# Mutating an antibody Fv against an XRE-family transcriptional regulator

This site asks a binder to cover exposed hydrophobic side chains on one helix while also satisfying a neighboring stretch of amides, acids and arginine. The target is a transcriptional regulator with an XRE-family helix-turn-helix domain from Mucilaginibacter sp. SG538B, and the binder is an antibody Fv.

Target sequence: MGARKKAKPVTETEKEYFKRMGARLKFYRLLRGYTNYEAFANEFDFPRSTYGKYERGANITLLTLNRILKALEVEYDEFHSGLNSDSSD

Starting Fv: VH: QVQLQESGGDLVKPGGSLRLSCAASGFTSSPSFMNWVRQAPGKGLEWLSSITSFTGSTNYADSVKGRFTISRDNAKNSLYLQMNSLRAEDTAVYYCARLDITPSTATIELYWGQGTLVTVSS VL: QSALTQPPSASGSPGQSVTISCTGTSSDVEDFYTVSWYQQHPGKAPKLMIYEDDERESGVPDRFSGSKSGNTASLTVSGLQAEDEADYFCSSEVARNVYVFGGGTKLTVL

The two are predicted to dock like this:
Amino acid sequence: MGARKKAKPVTETEKEYFKRMGARLKFYRLLRGYTNYEAFANEFDFPRSTYGKYERGANITLLTLNRILKALEVEYDEFHSGLNSDSSD
Amino acid sequence: QVQLQESGGDLVKPGGSLRLSCAASGFTSSPSFMNWVRQAPGKGLEWLSSITSFTGSTNYADSVKGRFTISRDNAKNSLYLQMNSLRAEDTAVYYCARLDITPSTATIELYWGQGTLVTVSS
Amino acid sequence: QSALTQPPSASGSPGQSVTISCTGTSSDVEDFYTVSWYQQHPGKAPKLMIYEDDERESGVPDRFSGSKSGNTASLTVSGLQAEDEADYFCSSEVARNVYVFGGGTKLTVL
């Protein structure tokens, strides 16, 4: 019987990473011509309020992310390219 | 310093055709959605059509579908609306509107031109 | 057939707050997507004020706020000033990739 671990608090750096991920989801949604995130979520059977939280930087499971990327028709490698880069901007 | 400028508004007879242009200047090459919106005299706003700058994907309001065609020329940084089979109810000021998207933040900026008047009358 | 209903007018005195409503005409709340709000002064192009129900566009004062609950979105203008006298339009998506504006509300500052 395994010991239960408490989740560590999300750091400020991790919050910024999730915000960049959410912004990139929004960017690809807009690129695909879906200007309204609730309409997009409804079209692809994502819960509307939960999807909105992902675009605003909520933590997202890898499974859910892959399903969203499939709906957006963007490859995993393209989506993640430069996501952690601090080369400047 | 960014600017959208519509042109091509004119007086035309019903059944006629007209082509509107919208020249963009001062914009970066960011992804964008370009739109046509009209406003009949003393009335509200009506969205007509949109086109993306990178894929050319288009959408139309039912009121103009089949009569109006949106297009773009990225090299000239210009947006067009070809209007055919014009009717009296198409009389309006026609605006172009550009929604820019900053890739890293997905920040939205919306810009409007000053409008060009189309009058459809016998 | 307009999918978005706004009152034709609203008014308030300087310093007061006014709320303008935008109601979807469908009884199905799932068909009422995120709402944007535009301000238009006479003879001028519209200006985006609020998008995605409650997000302020850059440069818009924080006395402009938006909300949405159920089938109704609201624009609230607090601390009314003379320059707030304008027409206000909501907009939303009513079918896949098809957008509409509400009929507009003329805000008068008394």

Binder residues carry H: for the heavy chain or L: for the light chain, and target residues have no prefix. Numbering is sequential along each chain. All structures here are computed, so every effect on binding is a prediction, not a measurement.

Initially, the heavy chain covers the hydrophobic patch of A23, F27, L30 and L31, along with the loop at G33 and T35. The light chain meets the more polar surface around N36, E38, N42, E43 and R48. Each trial mutates the best design so far, called the reference, and is compared with it.

## Trial 1: H:F54I/H:A106S

The H:F54I/H:A106S variant's predicted engagement with the target remains about steady. Isoleucine rests against L31 as phenylalanine does. In CDR-H3, alanine lies against A23 and K26, whereas the more polar serine only grazes A23. Other contacts come and go, and gains such as H:I108 against L30 may offset the losses. Neither mutation is kept.

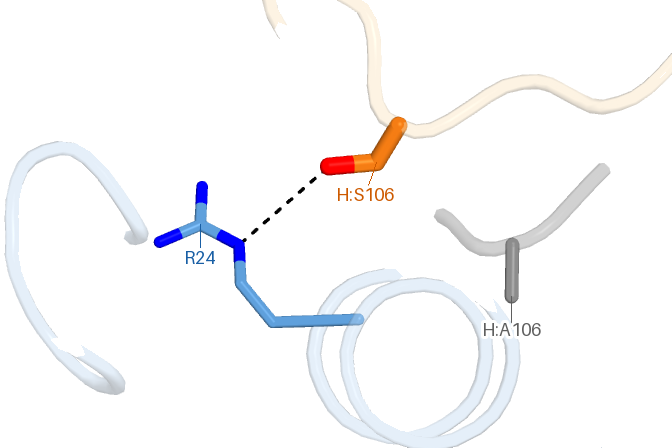
H:A106S near target R24, with the old binder laid onto the new pose; close-ups show the old side chain in gray, the new in orange and target residues in blue. Dashes in these pictures mark polar contacts in a single prediction; the description keeps to bonds found in a majority of the models.

## Trial 2: L:S92V

Carrying L:S92V, the binder is expected to attach less firmly. The CDR-L3 serine only brushes N36, and the variant cannot be placed reliably, so contacts do not explain the loss. A branched, nonpolar side chain may fit poorly in this part of the loop. Serine stays.

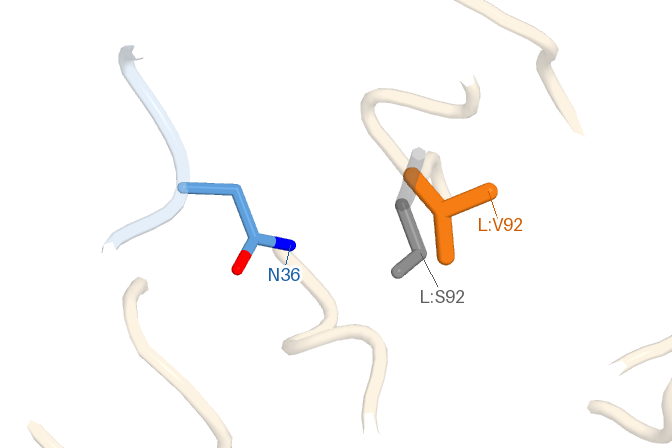
L:S92V beside target N36.

## Trial 3: H:F54R/L:F32L/L:T34V

H:F54R/L:F32L/L:T34V registers as a predicted regression from the reference. Beforehand, H:F54 covers L31, the L:F32 backbone bonds to R48, and L:T34 hydrogen-bonds to N36 and E38. The variant has no dependable pose. Placing a charge beside L31 or removing the threonine hydroxyl could each be costly, but the trial does not separate them. All three mutations are dropped.

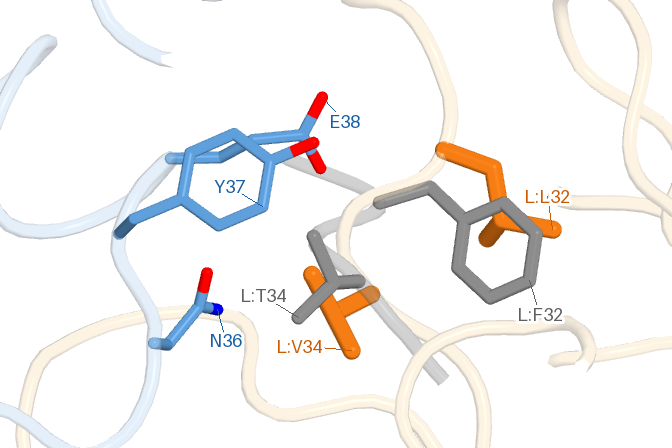
L:T34V and L:F32L with target N36, Y37 and E38.

## Trial 4: L:E30N

L:E30N appears to impair modeled binding severely. This CDR-L1 glutamate bonds to R48 through the backbone, which asparagine could also do, and the variant's placement is too uncertain to show what changes. The negative charge may help attract R48 or maintain the loop's shape. Glutamate is retained.

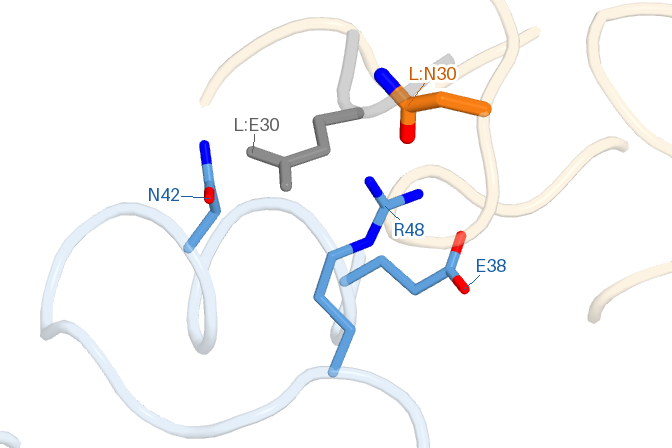
L:E30N laid onto the earlier pose, with target E38, N42 and R48.

## Trial 5: L:Y33H

Following L:Y33H, predicted binding is reduced. The CDR-L1 tyrosine lies across N36, E38, A39, N42 and R48 and hydrogen-bonds to N42. No trustworthy pose emerges for histidine, but its smaller ring plausibly cannot cover that surface and reach the same partner. The reference is unchanged.

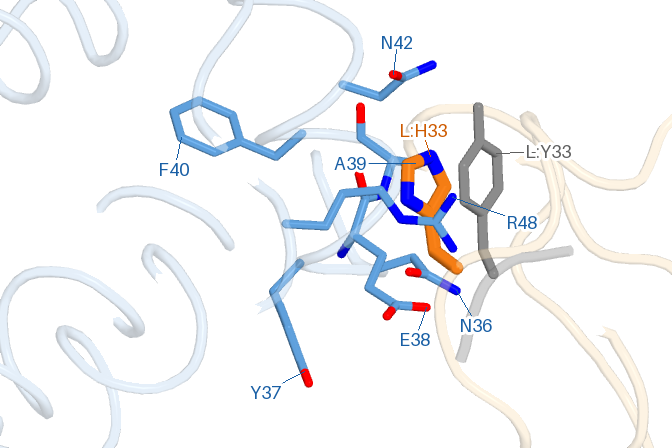
L:Y33H laid onto the earlier pose, among target residues including N36, E38, A39, N42 and R48.

## Trial 6: H:F33D/H:I108N/L:Y99P

H:F33D/H:I108N/L:Y99P has a roughly neutral influence on computed binding. Aspartate gives up phenylalanine's packing against G33 and T35, and proline loses tyrosine's hydrogen bond to T35. In exchange, H:N108 bonds to K26, where isoleucine merely skims L30, and L:E93 picks up T35. The new polar contacts may compensate for those removed. The set is not carried forward.

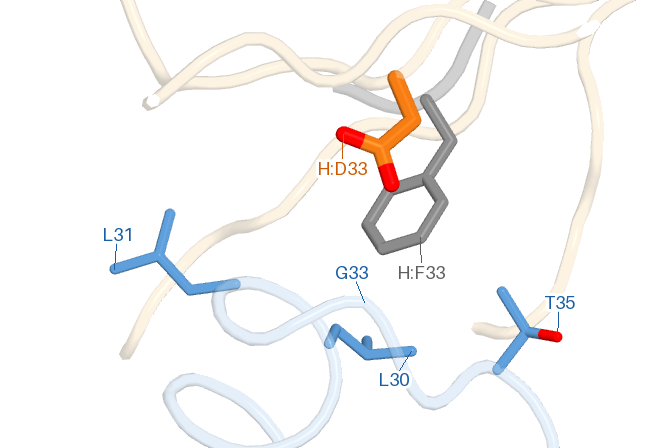
H:F33D with target L30, L31, G33 and T35.

## Trial 7: L:D31K

The L:D31K variant's modeled engagement likely holds steady. Aspartate makes only marginal contact with R48, and lysine finds no lasting partner. The L:F32 backbone bond to R48 and the L:E52 salt bridge to K26 disappear, while H:A106 gains a backbone bond to K26. Tolerance of a charge reversal suggests that this side chain contributes little. The reference stands.

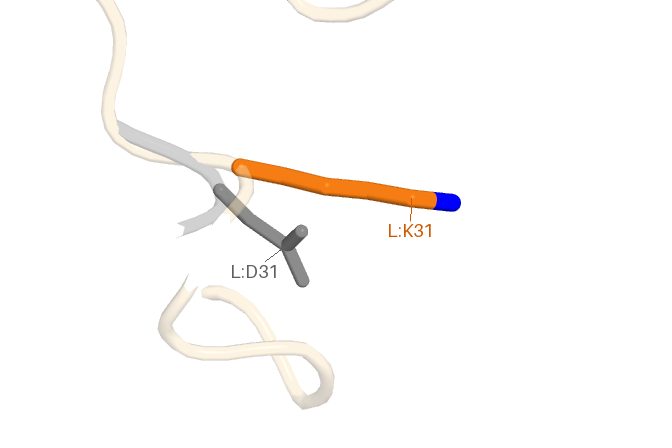
L:D31K, with no target residue close enough to draw.

## Trial 8: L:Y33D

With L:Y33D, the binder is predicted to attach far less firmly. The mutation removes the ring that spans E38, A39, N42 and R48, and no reliable pose results. As with histidine, lost coverage is a likely cause, and a negative charge near E38 could explain the greater penalty here. Tyrosine stays.

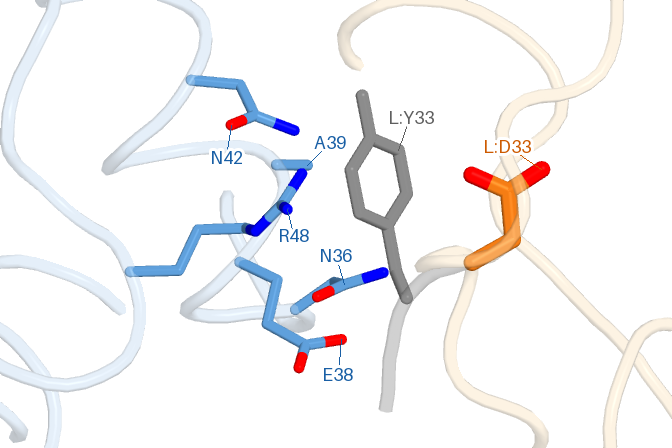
L:Y33D with target N36, E38, A39, N42 and R48.

## Trial 9: H:A106G/L:E30G

H:A106G/L:E30G is a large computed regression from the reference. Alanine's methyl group normally sits against A23 and K26, and L:E30 makes its backbone bond to R48. The variant's contacts are uncertain, though two glycines could loosen both loops. The result agrees with L:E30N in suggesting that the glutamate matters, without isolating it. Both mutations are discarded.

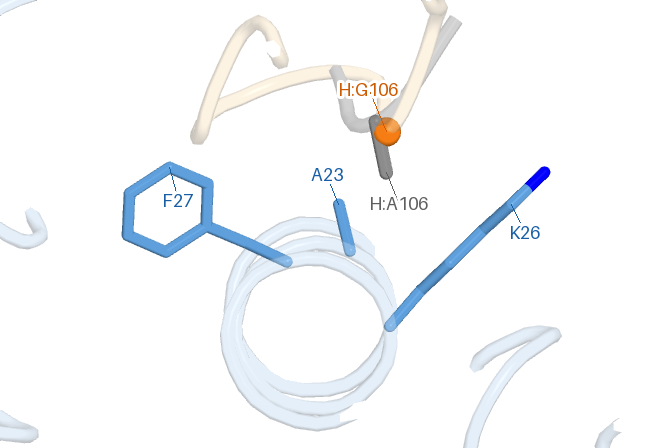
H:A106G with target A23, K26 and F27.

## Trial 10: H:F33I/H:F54Y

H:F33I/H:F54Y appears to improve predicted binding. In CDR-H1, phenylalanine's packing against G33 and T35 gives way to light isoleucine contacts with L30, G33 and T35. In CDR-H2, tyrosine keeps a ring on L31 and adds a hydroxyl. Elsewhere, L:V29 gains a backbone bond to R48. Less bulk against the target loop or a more polar ring edge might help, but neither mutation can be credited alone. This variant becomes the reference.

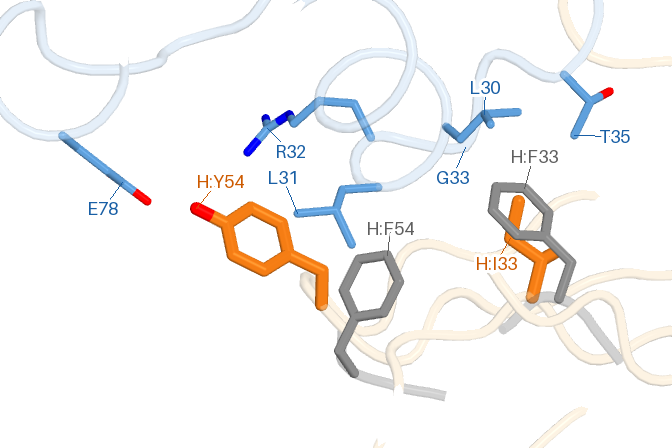
H:F33I and H:F54Y with target L30, L31, R32, G33, T35 and E78.

## Trial 11: H:T52I

Following H:T52I, modeled binding is enhanced. The CDR-H2 threonine hardly reaches L31 and G33, whereas isoleucine settles against G33. Glycine leaves the target backbone accessible, and a longer nonpolar side chain probably fills the space above it better. H:T52I joins the reference.

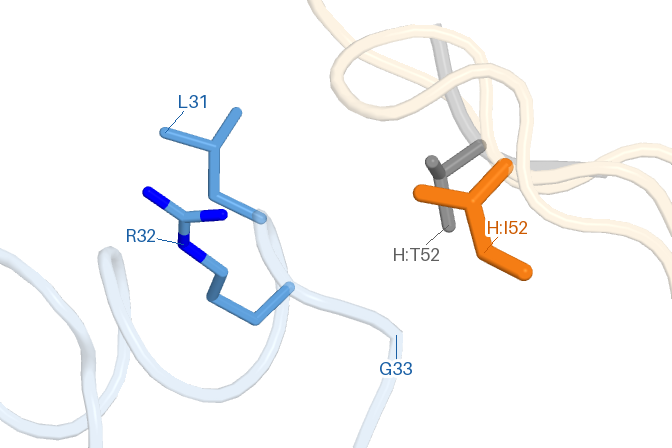
H:T52I with target L31, R32 and G33.

## Trial 12: H:Y54T/L:Y33K

H:Y54T/L:Y33K strongly disfavors predicted binding. Threonine keeps only a trace of tyrosine's contact with L31. Lysine makes no stable contact, forfeiting the packing against E38, A39, N42 and R48 and the hydrogen bond to N42. H:I52 and H:T55 also lose their hold on G33 and R32, respectively. Removing a ring from each chain probably weakens both halves of the interface, and the pair is rejected.

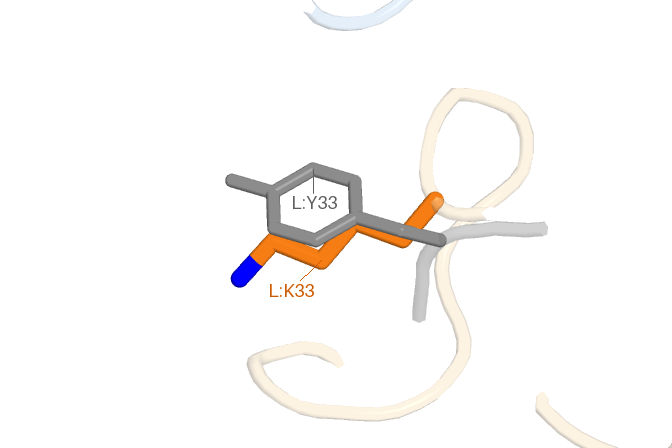
L:Y33K with the old binder laid onto the new pose and no target residue near enough to draw.

## Trial 13: H:I33W

The H:I33W variant's computed engagement with the target likely fades. In the current reference, isoleucine lies against G33. Tryptophan contacts T35 instead, and L:Y33 gains contact with N36. The large indole may fit less comfortably beside the target loop, although the contacts alone do not settle the cause. Isoleucine stays.

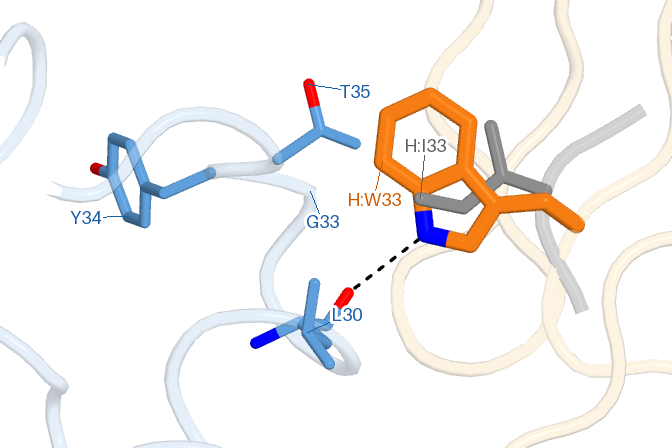
H:I33W with target L30, G33, Y34 and T35.

## Trial 14: H:T105L/L:F32L/L:T34S

Carrying H:T105L/L:F32L/L:T34S, the binder is expected to attach more firmly. H:L105 only grazes A23, as threonine does. L:S34 preserves the hydrogen bonds to N36 and E38 and the packing against Y37, but no longer packs against E38.

The clearest rearrangement is around R48. In the reference, L:F32 just brushes it. Now the backbones of L:L32 and L:D31 both bond to it, replacing the bond from L:E30. Smaller side chains may let CDR-L1 fit more closely around the arginine, though no single mutation is isolated. All three enter the reference.

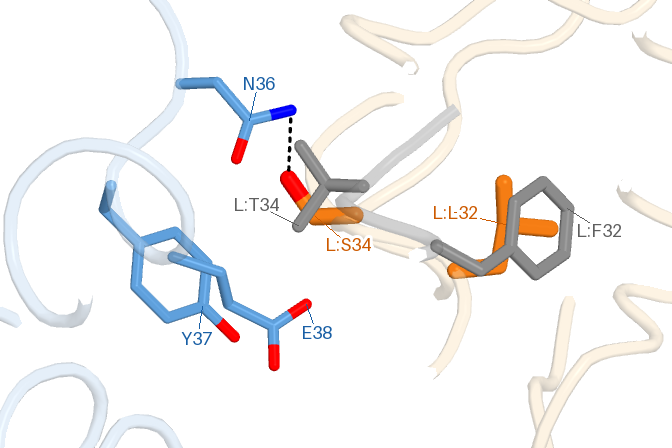
L:T34S and L:F32L with target N36, Y37 and E38.

## Trial 15: H:I52L/L:S34W/L:R96G

H:I52L/L:S34W/L:R96G marks a steep predicted regression. Leucine still covers G33 and also reaches R32. Tryptophan lies against T35, N36 and Y37 but loses serine's hydrogen bonds, and glycine removes the salt bridge to E43. The CDR-L1 backbone bonds to R48 vanish too. New contacts, including a hydrogen bond from H:Y54 to E78, apparently cannot replace this polar network. None of the mutations is kept.

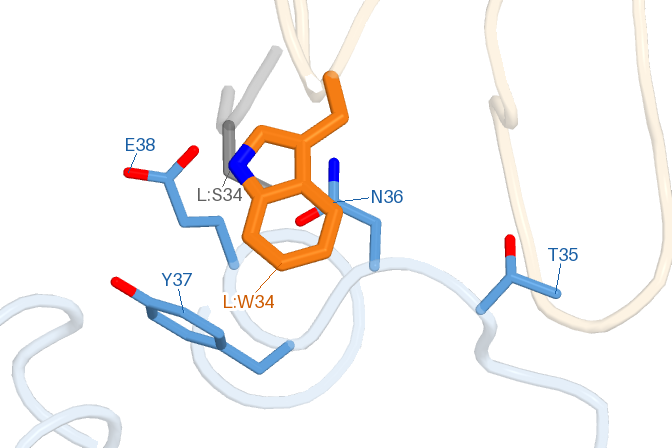
L:S34W with target T35, N36, Y37 and E38.

## Trial 16: H:I33V/H:Y54T/L:R96G

H:I33V/H:Y54T/L:R96G appears to impair computed binding greatly. Valine, like isoleucine in this reference, only skims the target loop. Threonine gives up most of the contact with L31, and glycine again loses the E43 salt bridge. The pose shifts, with H:I101 leaving F27 and gaining T35. H:Y54T and L:R96G each recur in large losses, which casts suspicion on both, but neither is tested alone. The reference stands.

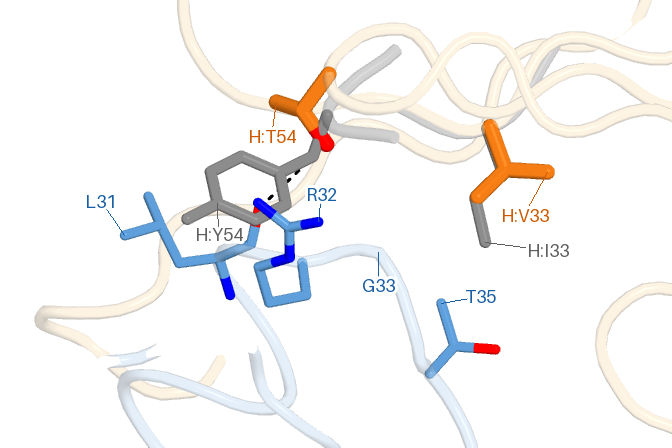
H:Y54T and H:I33V with target L31, R32, G33 and T35, the old binder laid onto the new pose.

## Trial 17: H:T102Y/L:S34V

Following H:T102Y/L:S34V, predicted binding is essentially unaltered. Tyrosine, like threonine, stays at the fringe of F27. Valine loses serine's side-chain bond to N36, but keeps the backbone bonds to N36 and E38 and adds packing against both. The hydroxyl therefore seems replaceable. With L:L32 and L:V34 tolerated together here, H:F54R becomes the likeliest cause of the loss in trial 3, although the backgrounds differ. Neither mutation is adopted.

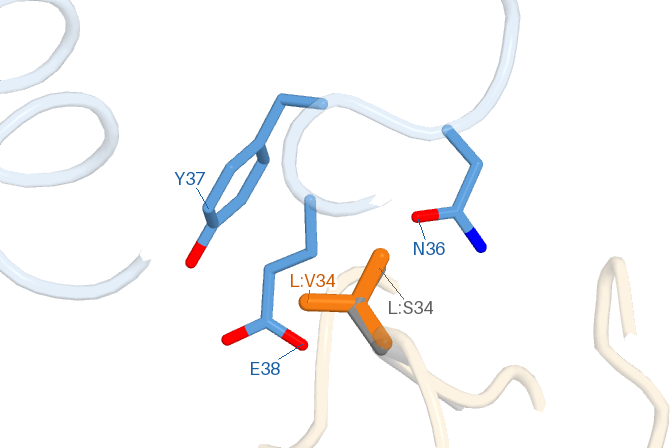
L:S34V with target N36, Y37 and E38.

## Trial 18: H:Y54G/H:P103L/L:L32F

H:Y54G/H:P103L/L:L32F heavily disfavors modeled binding. Glycine abandons L31, while leucine retains proline's contact with F27. With phenylalanine restored at L:32, both that residue and L:D31 lose their backbone bonds to R48. Uncovering L31 and disturbing CDR-L1 are plausible causes, and replacing proline may also loosen CDR-H3. The set is discarded.

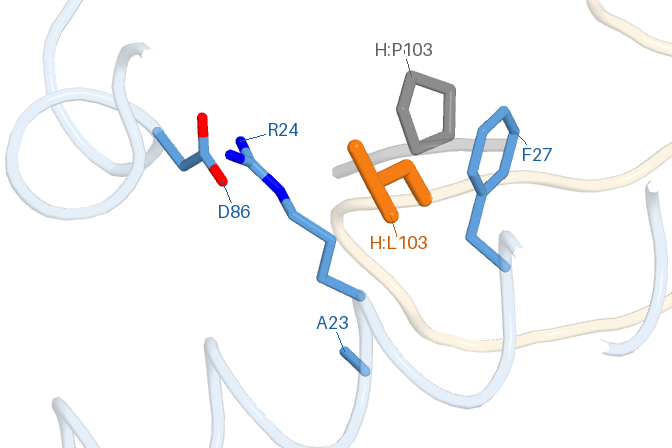
H:P103L with target A23, R24, F27 and D86.

## The design with H:F33I/H:T52I/H:F54Y/H:T105L/L:F32L/L:T34S

The best design overall is the variant from trial 14, which also carries the mutations from trials 10 and 11. Its predicted binding is far better than that of the starting Fv, with moderate confidence in the modeled interface.

Final Fv: VH: QVQLQESGGDLVKPGGSLRLSCAASGFTSSPSIMNWVRQAPGKGLEWLSSIISYTGSTNYADSVKGRFTISRDNAKNSLYLQMNSLRAEDTAVYYCARLDITPSLATIELYWGQGTLVTVSS VL: QSALTQPPSASGSPGQSVTISCTGTSSDVEDLYSVSWYQQHPGKAPKLMIYEDDERESGVPDRFSGSKSGNTASLTVSGLQAEDEADYFCSSEVARNVYVFGGGTKLTVL

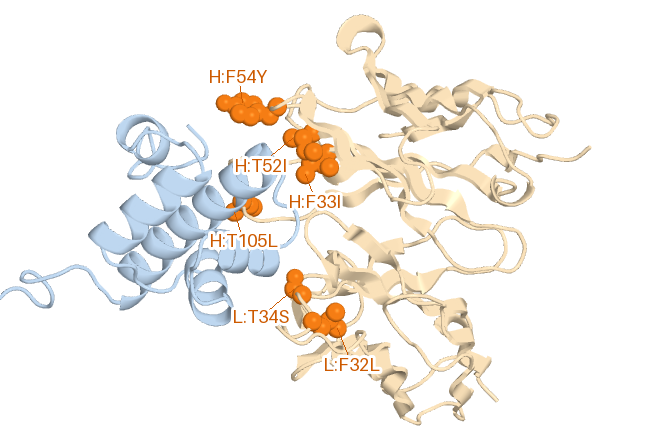
The whole final complex, with the target in pale blue, the binder in pale orange and side chains that differ from the start as orange spheres.

## What this target wants from a binder

On the hydrophobic side, the predictions favor nonpolar cover. H:I101, H:P103 and H:A106 lie along the helix bearing A23, F27 and L30, and isoleucine at H:52 fits against G33. The favored combination also has tyrosine at H:54 over L31 and a medium-sized isoleucine at H:33. Phenylalanine and isoleucine both appear workable at H:54, so hydrophobic bulk may matter more there than aromaticity.

On the polar side, the predictions favor tyrosine at L:33, glutamate at L:30, which bonds to N42 in the final model, and serine at L:92. Leucine at L:32 accompanies a backbone arrangement that engages R48, and a small residue at L:34 preserves the backbone bonds to N36 and E38. Salt bridges surround these contacts, linking L:E52 to K26 and R29, L:K68 to E38, and L:R96 to E43.

Single mutations argue against histidine or aspartate at L:33, asparagine at L:30, valine at L:92 and tryptophan at H:33. With less certainty, since they occur only in combinations, the predictions also disfavor arginine, threonine or glycine at H:54, tryptophan at L:34 and glycine at L:96.